A tyrosine near the start of a helix is the landmark of this site on a PadR family DNA-binding transcriptional regulator. Around it lie more aromatic rings, a glutamate and several positively charged side chains. The binder facing them is a helical miniprotein of 80 residues.

Target sequence: MDDLTEMLKGTLEGCVLEVISSEETYGYAITRRLNELGFADVVEGTVYTILLRLEKNGLVQVTKRPSEKGPPRKFYALNDAGREELAAFWAKWEYITARIDKLREGGR

Starting binder: SRGLTDEEKRRKLAPFNRELGKLRARRAKLKRKLEAAGLSKAETQRRLDPIDWEMDGFMQQYLPEMAEIIEDLKEAARRQ

Predicted complex (target, then binder):
């Protein structure tokens, strides 16, 4: 169902941070991991755009590894600021879901 | 994207999309072949790693310019 993608806008950066938090990795591996978890509509360009933003905003450390073809390849890991941003993402997520659960329960 | 018309932007995107499509097709074909041969998920992924690595190099080299062009074209389409 494509409506799930619209509902999850704004959460994808947090999902990318979570994937990176488990181990140092590279962009297409992140895309593949998200697709395997059920984010089937997430395409390569979206993930790489997020990674460029994370790097610009100082949330990841980047290790460049030599490549036989093309430019050196970037591997990403969270730095301290990135780990703080991930923690903030999960705190916001828990806050939001608790409020939605209260609404469904007829909350006051 | 600076100074380019929408037509010029689309012309630059076409080869990018074509090459990306070729990489996706090669990956899908190999994945199907390995699954039909009964390889485990881990073994299948090990055999796909070279294509995934090639995909990463392609994206690292070309995406920064292409991402800007894609966003410019999306904005232009929204004004229609």
């Amino acid at each position: 169902m494509d409506d799930l993608t619209e509902m999850l806008k704004g959460t994808l950066e947090g999902c990318v941070l979570e994937v990176i938090s488990s181990e140092e990795t590279y962009g297409y591996a992140i895309t593949r991991r998200l697709n395997e978890l059920g984010f089937a509509d997430v395409v390569e360009g979206t993930v790489y755009t997020i990674l460029l933003r994370l790097e610009k905003n100082g949330l990841v450390q980047v290790t460049k590894r030599p490549s036989e073809k093309g430019p050196p390849r970037k591997f990403y890991a969270l730095n301290d600021a990135g780990r703080e941003e991930l923690a903030a993402f999960w705190a916001k997520w828990e806050y939001i879901t608790a409020r939605i659960d209260k609404l469904r329960e007829g909350g006051r | 994207s600076r100074g380019l018309t929408d037509e010029e932007k689309r012309r630059k995107l076409a080869p990018f999309n074509r090459e990306l499509g070729k990489l996706r097709a090669r990956r899908a074909k190999l994945k199907r072949k390995l699954e039909a041969a009964g390889l485990s998920k881990a073994e299948t992924q090990r055999r796909l790693d070279p294509i995934d690595w090639e995909m990463d190099g392609f994206m690292q080299q070309y995406l920064p310019e292409m991402a800007e062009i894609i966003e410019d074209l999306k904005e232009a389409a929204r004004r229609q």

At the outset, that tyrosine, the target's Tyr28, is surrounded by Arg27 from the binder's first helix and by Asp52 and Met55 from its second. The second helix supplies most of the interface, also meeting the target's Tyr26, Tyr48 and Arg73. Each variant is made from the running best and judged against it. Every structure and every effect on binding here comes from computation, not from experiment.

## Variant 1: position 57

Following the mutation of glycine 57 to aspartate, the binder is predicted to bind far more tightly. Glycine, on the second helix, only grazes the target's Arg73. Aspartate forms a salt bridge with that arginine and rests against the target's Pro71. Pairing the charges probably outweighs the small packing losses nearby, and Asp57 is carried forward.

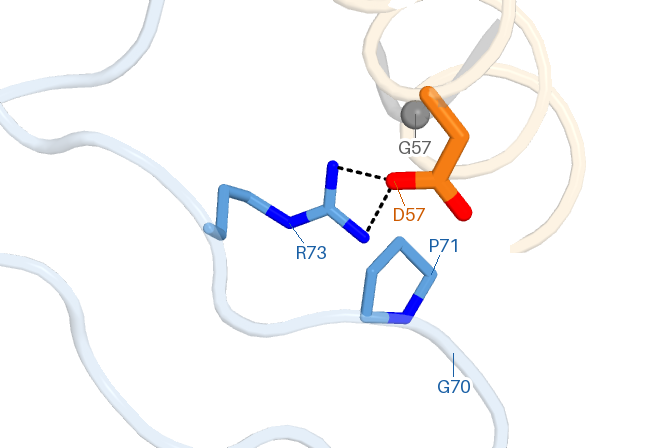
Glycine 57 to aspartate, with the old residue in gray, the new in orange, and the target's Gly70, Pro71 and Arg73 in blue. Dashes in these pictures mark polar contacts in a single prediction; the discussion ignores those that don't recur across predictions.

## Variant 2: position 53

Modeling suggests that, on changing tryptophan 53 to phenylalanine, the binder roughly retains its affinity. The smaller ring still lies against the target's Tyr26 and Arg73, though a hydrogen bond to Arg73 disappears. Aromatic packing seems to matter more than that bond. The running best keeps tryptophan.

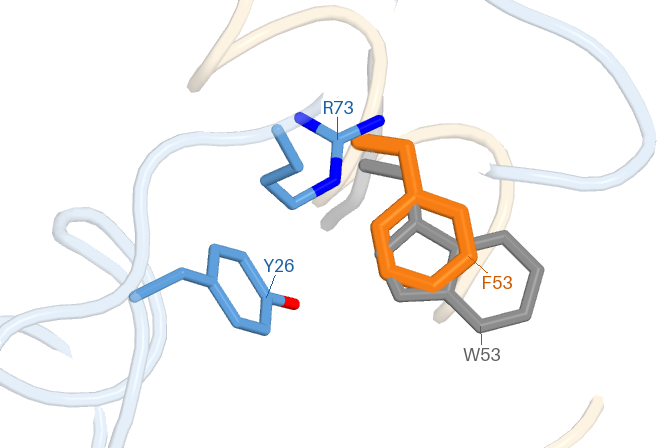
Tryptophan 53 to phenylalanine, beside the target's Tyr26 and Arg73.

## Variant 3: position 59

For predicted binding, methionine 59 to histidine is very harmful. Methionine fits against the target's Glu44 and Tyr48, where a shorter, more rigid and more polar side chain may sit poorly. That explanation is tentative, because this variant cannot be placed reliably on the target. Met59 stays.

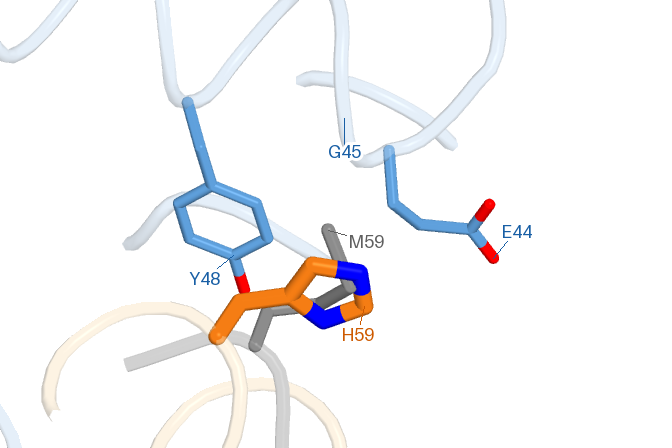
Methionine 59 to histidine, with the target's Glu44, Gly45 and Tyr48.

## Variant 4: position 27

If we change arginine 27 to tryptophan, binding is expected to be far poorer. This first-helix arginine leans on the target's Tyr28, despite lying near the like charge of the target's Arg32. Tryptophan removes that charge but may be too bulky for the space. No trustworthy model of the complex emerges to test the idea, and Arg27 stays.

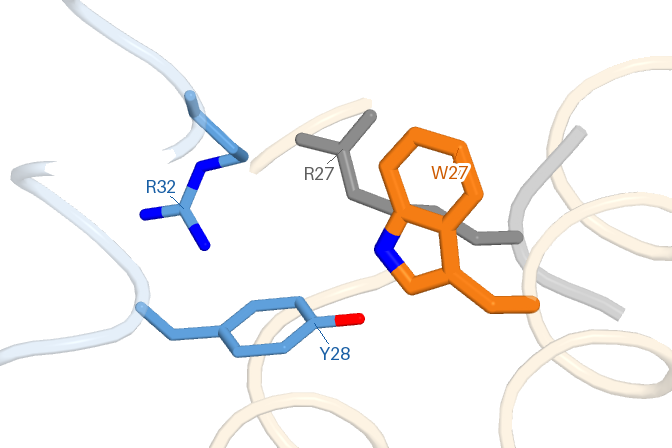
Arginine 27 to tryptophan, near the target's Tyr28 and Arg32.

## Variant 5: positions 55 and 60

Following two mutations, methionine 55 to isoleucine and glutamine 60 to asparagine, the binder is predicted to bind more tightly. Isoleucine stays on the target's Tyr28 but leaves its Glu44. The shorter asparagine draws back from the target's Tyr48 and Lys74 and loses a hydrogen bond to its Tyr76.

Nearby, the binder's Asp56 trades its contact with the target's Arg73 for packing against Tyr48 and a hydrogen bond to the Tyr28 backbone. That rearrangement may explain the gain, though this variant alone cannot credit either mutation. Both join the running best.

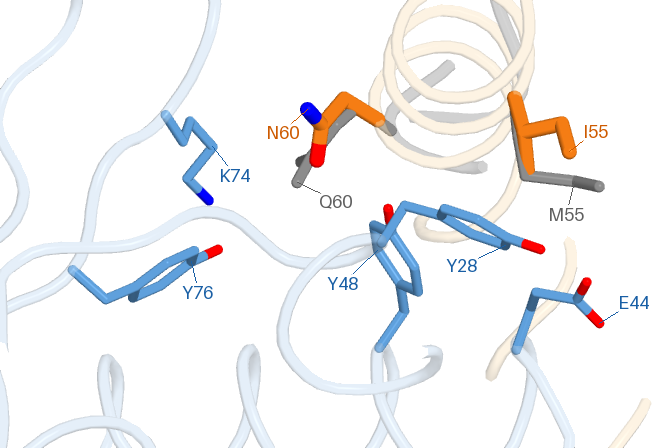
Methionine 55 to isoleucine and glutamine 60 to asparagine, with the target's Tyr28, Glu44, Tyr48, Lys74 and Tyr76.

## Variant 6: position 61

Modeling suggests that glutamine 61 to glutamate leaves affinity about the same. Glutamine merely brushes the target's Pro71, and glutamate finds no lasting partner, so there appears to be little to gain or lose. The mutation is not kept.

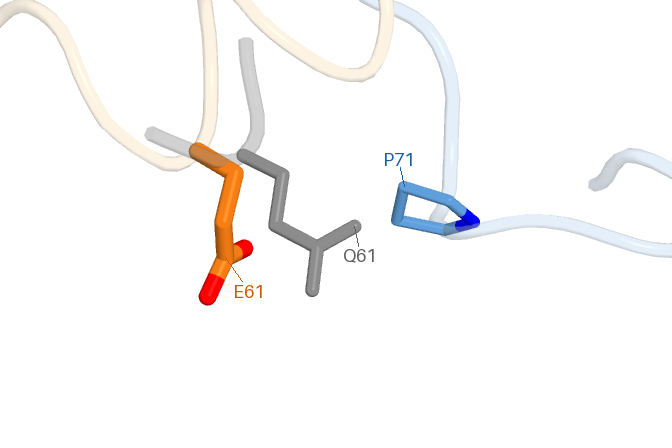
Glutamine 61 to glutamate, near the target's Pro71.

## Variant 7: positions 53 and 55

Together, tryptophan 53 to alanine and isoleucine 55 to methionine are very harmful to predicted binding. Methionine still touches the target's Tyr28, but alanine gives up the target's Tyr26 and Phe75 and meets its Gly70 and Pro71 instead. The binder's Asp56 loses its bonds to the target backbone, and Asp57 its salt bridge. New contacts, including a bridge from the binder's Asp49 to the target's Arg73, apparently cannot compensate. The blame cannot be divided, and both mutations are dropped.

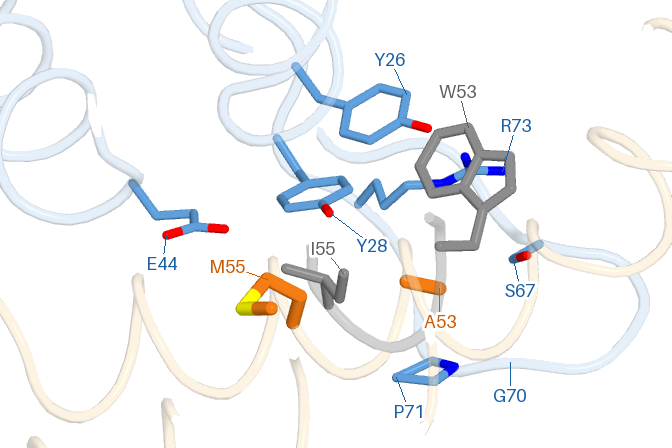
Tryptophan 53 to alanine and isoleucine 55 to methionine, with the target's Tyr26, Tyr28, Pro71 and Arg73.

## Variant 8: positions 55 and 57

If we revert isoleucine 55 to methionine and aspartate 57 to glycine, binding is expected to be much poorer. Methionine regains the target's Glu44, but the salt bridge from position 57 to the target's Arg73 vanishes, as does the bond from the binder's Asp56 to the target's Tyr28 backbone. Either loss could contribute. The running best is unchanged.

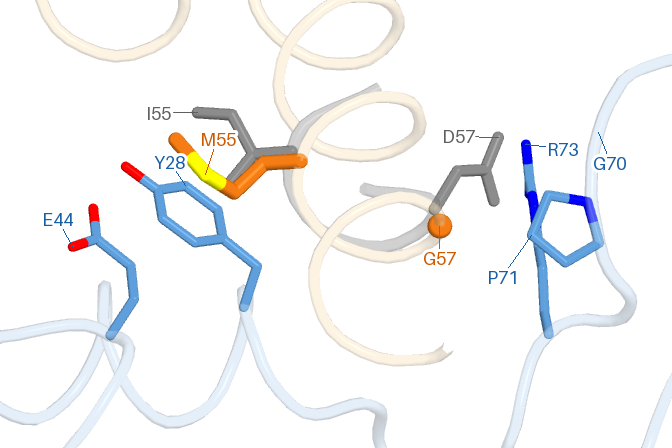
Isoleucine 55 to methionine and aspartate 57 to glycine, with the target's Tyr28, Glu44, Pro71 and Arg73.

## Variant 9: position 52

After the mutation of aspartate 52 to threonine, the binder is predicted to bind far less tightly. Threonine keeps contact with the target's Tyr28 and adds Tyr26, but being neutral it cannot form aspartate's salt bridge with the target's Arg32. The binder's Asp56 also loses its bonds to the target backbone, suggesting that the bridge helps position this stretch of helix. Asp52 stays.

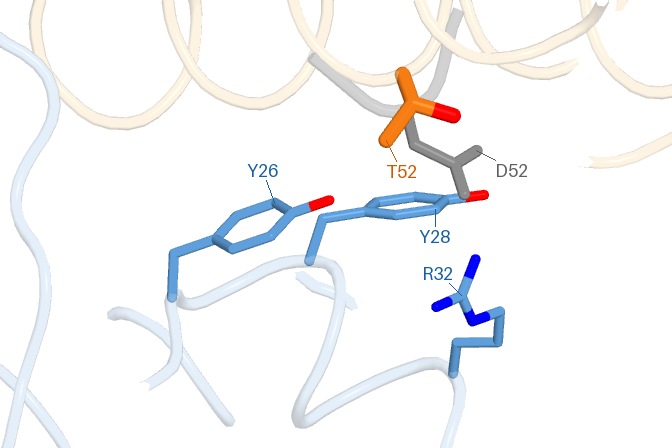
Aspartate 52 to threonine, beside the target's Tyr26, Tyr28 and Arg32.

## Variant 10: position 56

Modeling suggests a large loss of affinity on changing aspartate 56 to glutamate. Aspartate hydrogen bonds to the target's Tyr48 and to its backbone at Gly27 and Tyr28, where the start of a helix offers amide groups well suited to a carboxylate. Of these bonds, glutamate keeps only the one to Tyr28. The charge is identical, so the extra length is the likely problem, and Asp56 stays.

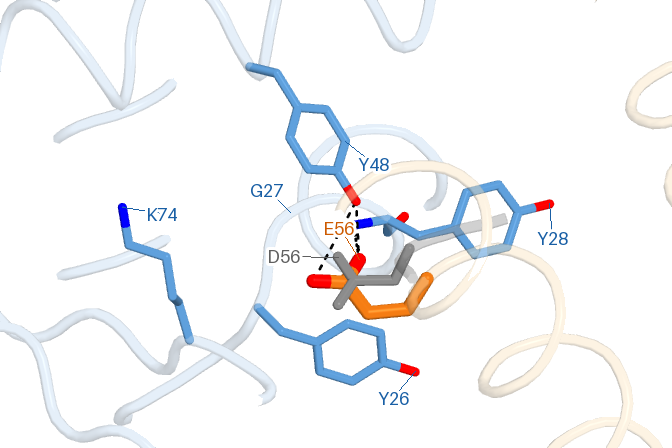
Aspartate 56 to glutamate, among the target's Tyr26, Gly27, Tyr28 and Tyr48.

## Variant 11: position 60

For predicted binding, asparagine 60 to tyrosine is very harmful. Asparagine hardly reaches the target's Tyr48 and Lys74, while tyrosine presses against both and hydrogen bonds to the target's Tyr76, so the local contacts do not explain the result. The cost may lie elsewhere: the binder's Arg27 parts from the target's Tyr28, and the binder's Trp53 from the target's Phe75. Asn60 stays.

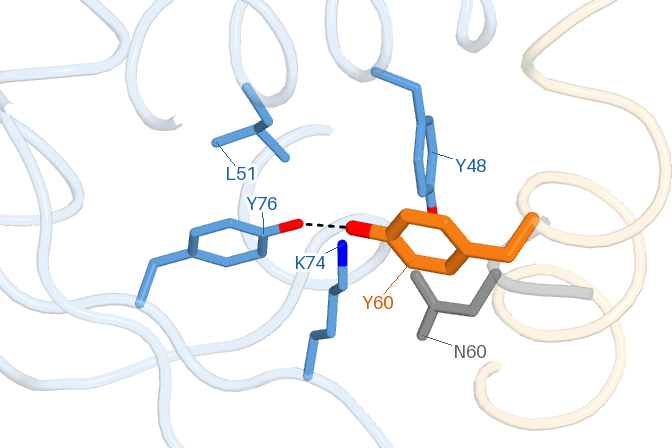
Asparagine 60 to tyrosine, with the target's Tyr48, Lys74 and Tyr76.

## Variant 12: position 78

If we change arginine 78 to threonine, binding is expected to be comparable. The arginine, near the binder's C-terminus, lies close to the target's Lys9, whereas threonine makes no persistent contact. Any repulsion between those positive charges seems minor, and the running best keeps Arg78.

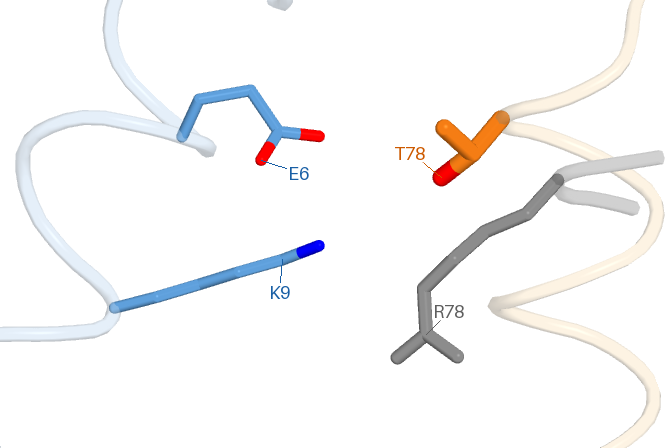
Arginine 78 to threonine, near the target's Glu6 and Lys9.

## Variant 13: position 53

Following the mutation of tryptophan 53 to glutamine, the binder is predicted to bind less tightly. Glutamine touches and hydrogen bonds to the target's Arg73 but abandons its Tyr26 and Phe75. Since phenylalanine kept the Tyr26 contact and was tolerated, a ring against that tyrosine looks like the useful feature. Trp53 stays.

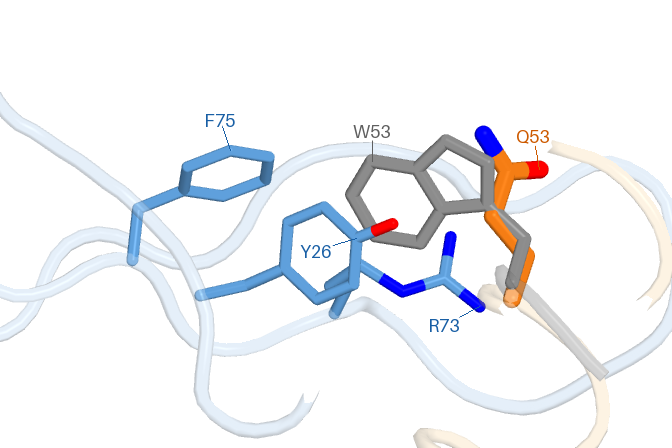
Tryptophan 53 to glutamine, with the target's Tyr26, Arg73 and Phe75.

## Variant 14: position 57

Modeling suggests that the binder loses much of its affinity on changing aspartate 57 to valine. Valine still sits against the target's Pro71, and the only contact lost is the salt bridge to the target's Arg73. This points to charge pairing as the main contribution of Asp57, which is retained.

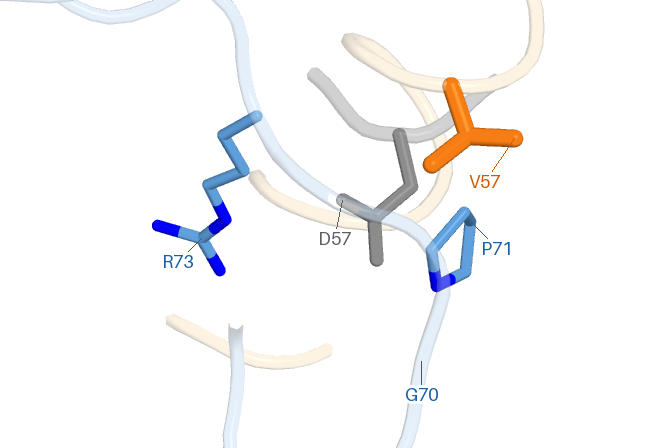
Aspartate 57 to valine, beside the target's Gly70, Pro71 and Arg73.

## Variant 15: position 60

For predicted binding, returning asparagine 60 to glutamine makes little difference. Glutamine recovers its contacts with the target's Tyr48, Lys74 and Tyr76, while the binder's Arg27 loses its hydrogen bond to the target's Tyr28 but, unlike in the Tyr60 variant, stays against the ring. Because this undoes half of variant 5 at no clear cost, Ile55 probably drove that earlier gain. The running best keeps Asn60.

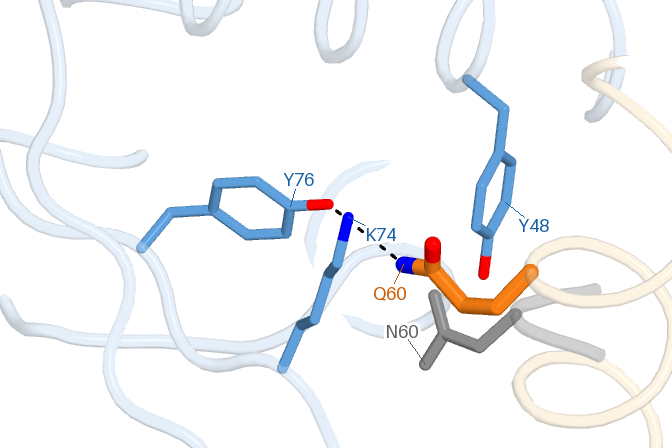
Asparagine 60 to glutamine, with the target's Tyr48, Lys74 and Tyr76.

## Variant 16: position 52

If we change aspartate 52 to alanine, binding is expected to be far poorer. Alanine still touches the target's Tyr28 but cannot pair with its Arg32. As with threonine, the binder's Asp56 loses its bonds to the target backbone, strengthening the case for a negative charge at position 52. Asp52 stays.

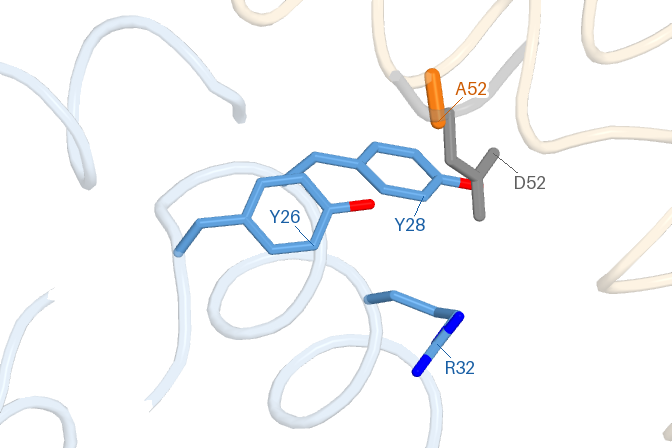
Aspartate 52 to alanine, beside the target's Tyr26, Tyr28 and Arg32.

## Variant 17: position 63

After the mutation of leucine 63 to tryptophan, the binder is predicted to bind more tightly. Leucine, farther along the second helix, contacts only the target's Tyr48. Tryptophan keeps that contact, covers the target's Gly45, and hydrogen bonds to the Gly45 backbone and the target's Thr49. Glycine leaves a helix surface exposed, which plausibly suits a broad ring with its own hydrogen bond donor. Trp63 joins the running best.

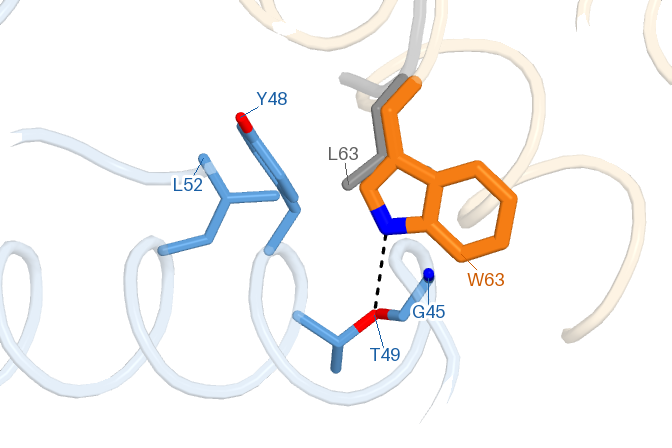
Leucine 63 to tryptophan, with the target's Gly45, Tyr48, Thr49 and Leu52.

## Variant 18: position 52

Modeling suggests that the binder retains similar affinity on changing aspartate 52 to glutamate. The longer acid preserves both the contact with the target's Tyr28 and the salt bridge to its Arg32, although the binder's Asp56 loses its bond to the target's Gly27. Charge appears to matter more than length here. The running best keeps aspartate.

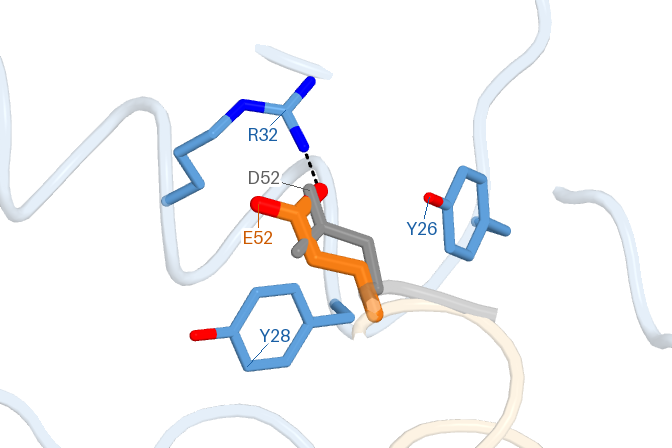
Aspartate 52 to glutamate, beside the target's Tyr26, Tyr28 and Arg32.

## Variant 19: position 63

For predicted binding, tryptophan 63 to serine is very harmful. Serine loses the contacts with the target's Gly45, Tyr48 and Thr49 and only skims its Leu52. It can form hydrogen bonds in principle, but is presumably too small to reach this surface. Trp63 stays.

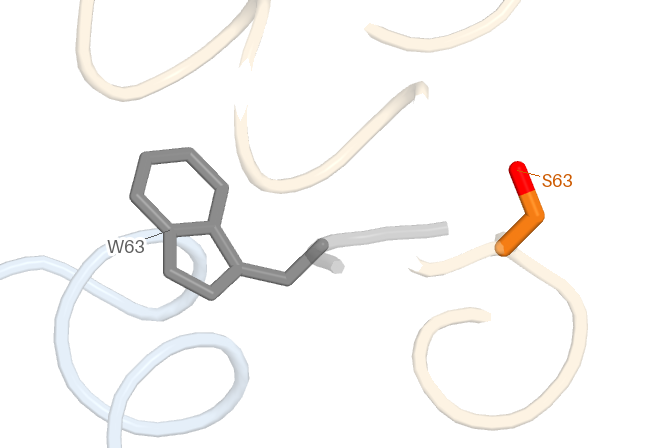
Tryptophan 63 to serine, with the old binder laid onto the new pose and no target residue close enough to draw.

## What this target wants

The best design overall is variant 17, which has a confidently modeled interface and is predicted to bind far better than the start. It carries glycine 57 to aspartate, methionine 55 to isoleucine, glutamine 60 to asparagine and leucine 63 to tryptophan.

Final binder: SRGLTDEEKRRKLAPFNRELGKLRARRAKLKRKLEAAGLSKAETQRRLDPIDWEIDDFMNQYWPEMAEIIEDLKEAARRQ

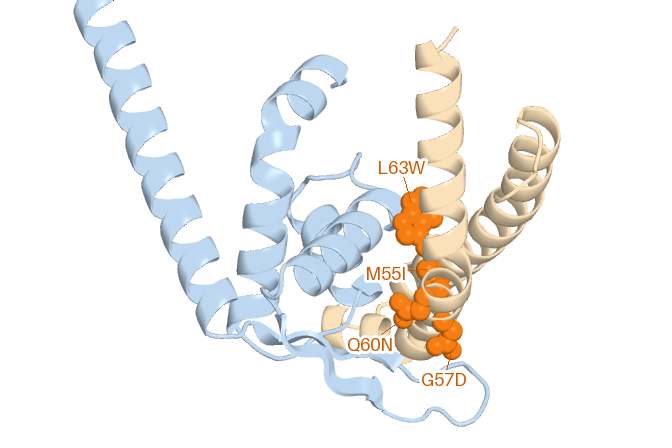
The whole final complex, with the target in pale blue, the binder in pale orange, and side chains that differ from the start as orange spheres.

The predictions favor well-placed acids along the binder's second helix. Position 52 takes aspartate or glutamate to pair with the target's Arg32, and aspartate at 57 pairs with the target's Arg73. Position 56 prefers aspartate to glutamate, apparently because the shorter acid fits the target backbone at Gly27 and Tyr28.

Around those charges, the models favor packing against the target's tyrosines: an aromatic ring at binder position 53 for Tyr26, isoleucine at 55 for Tyr28, and methionine at 59 and tryptophan at 63 for Tyr48, with the tryptophan also covering the target's Gly45. On the binder's first helix, Arg27 is worth keeping despite the like charge nearby, while Arg24 bridges to the target's Glu44 but is untested.

The changes to avoid in the binder, by these predictions, are neutral residues at 52 or 57, a small polar residue at 63, glutamine at 53, histidine at 59, and bulky aromatics at 27 or 60. Either amide serves at 60, and the mutations tried at 61 and 78 matter little. Extra contacts at one position appear to pay only when the core of the interface stays in place.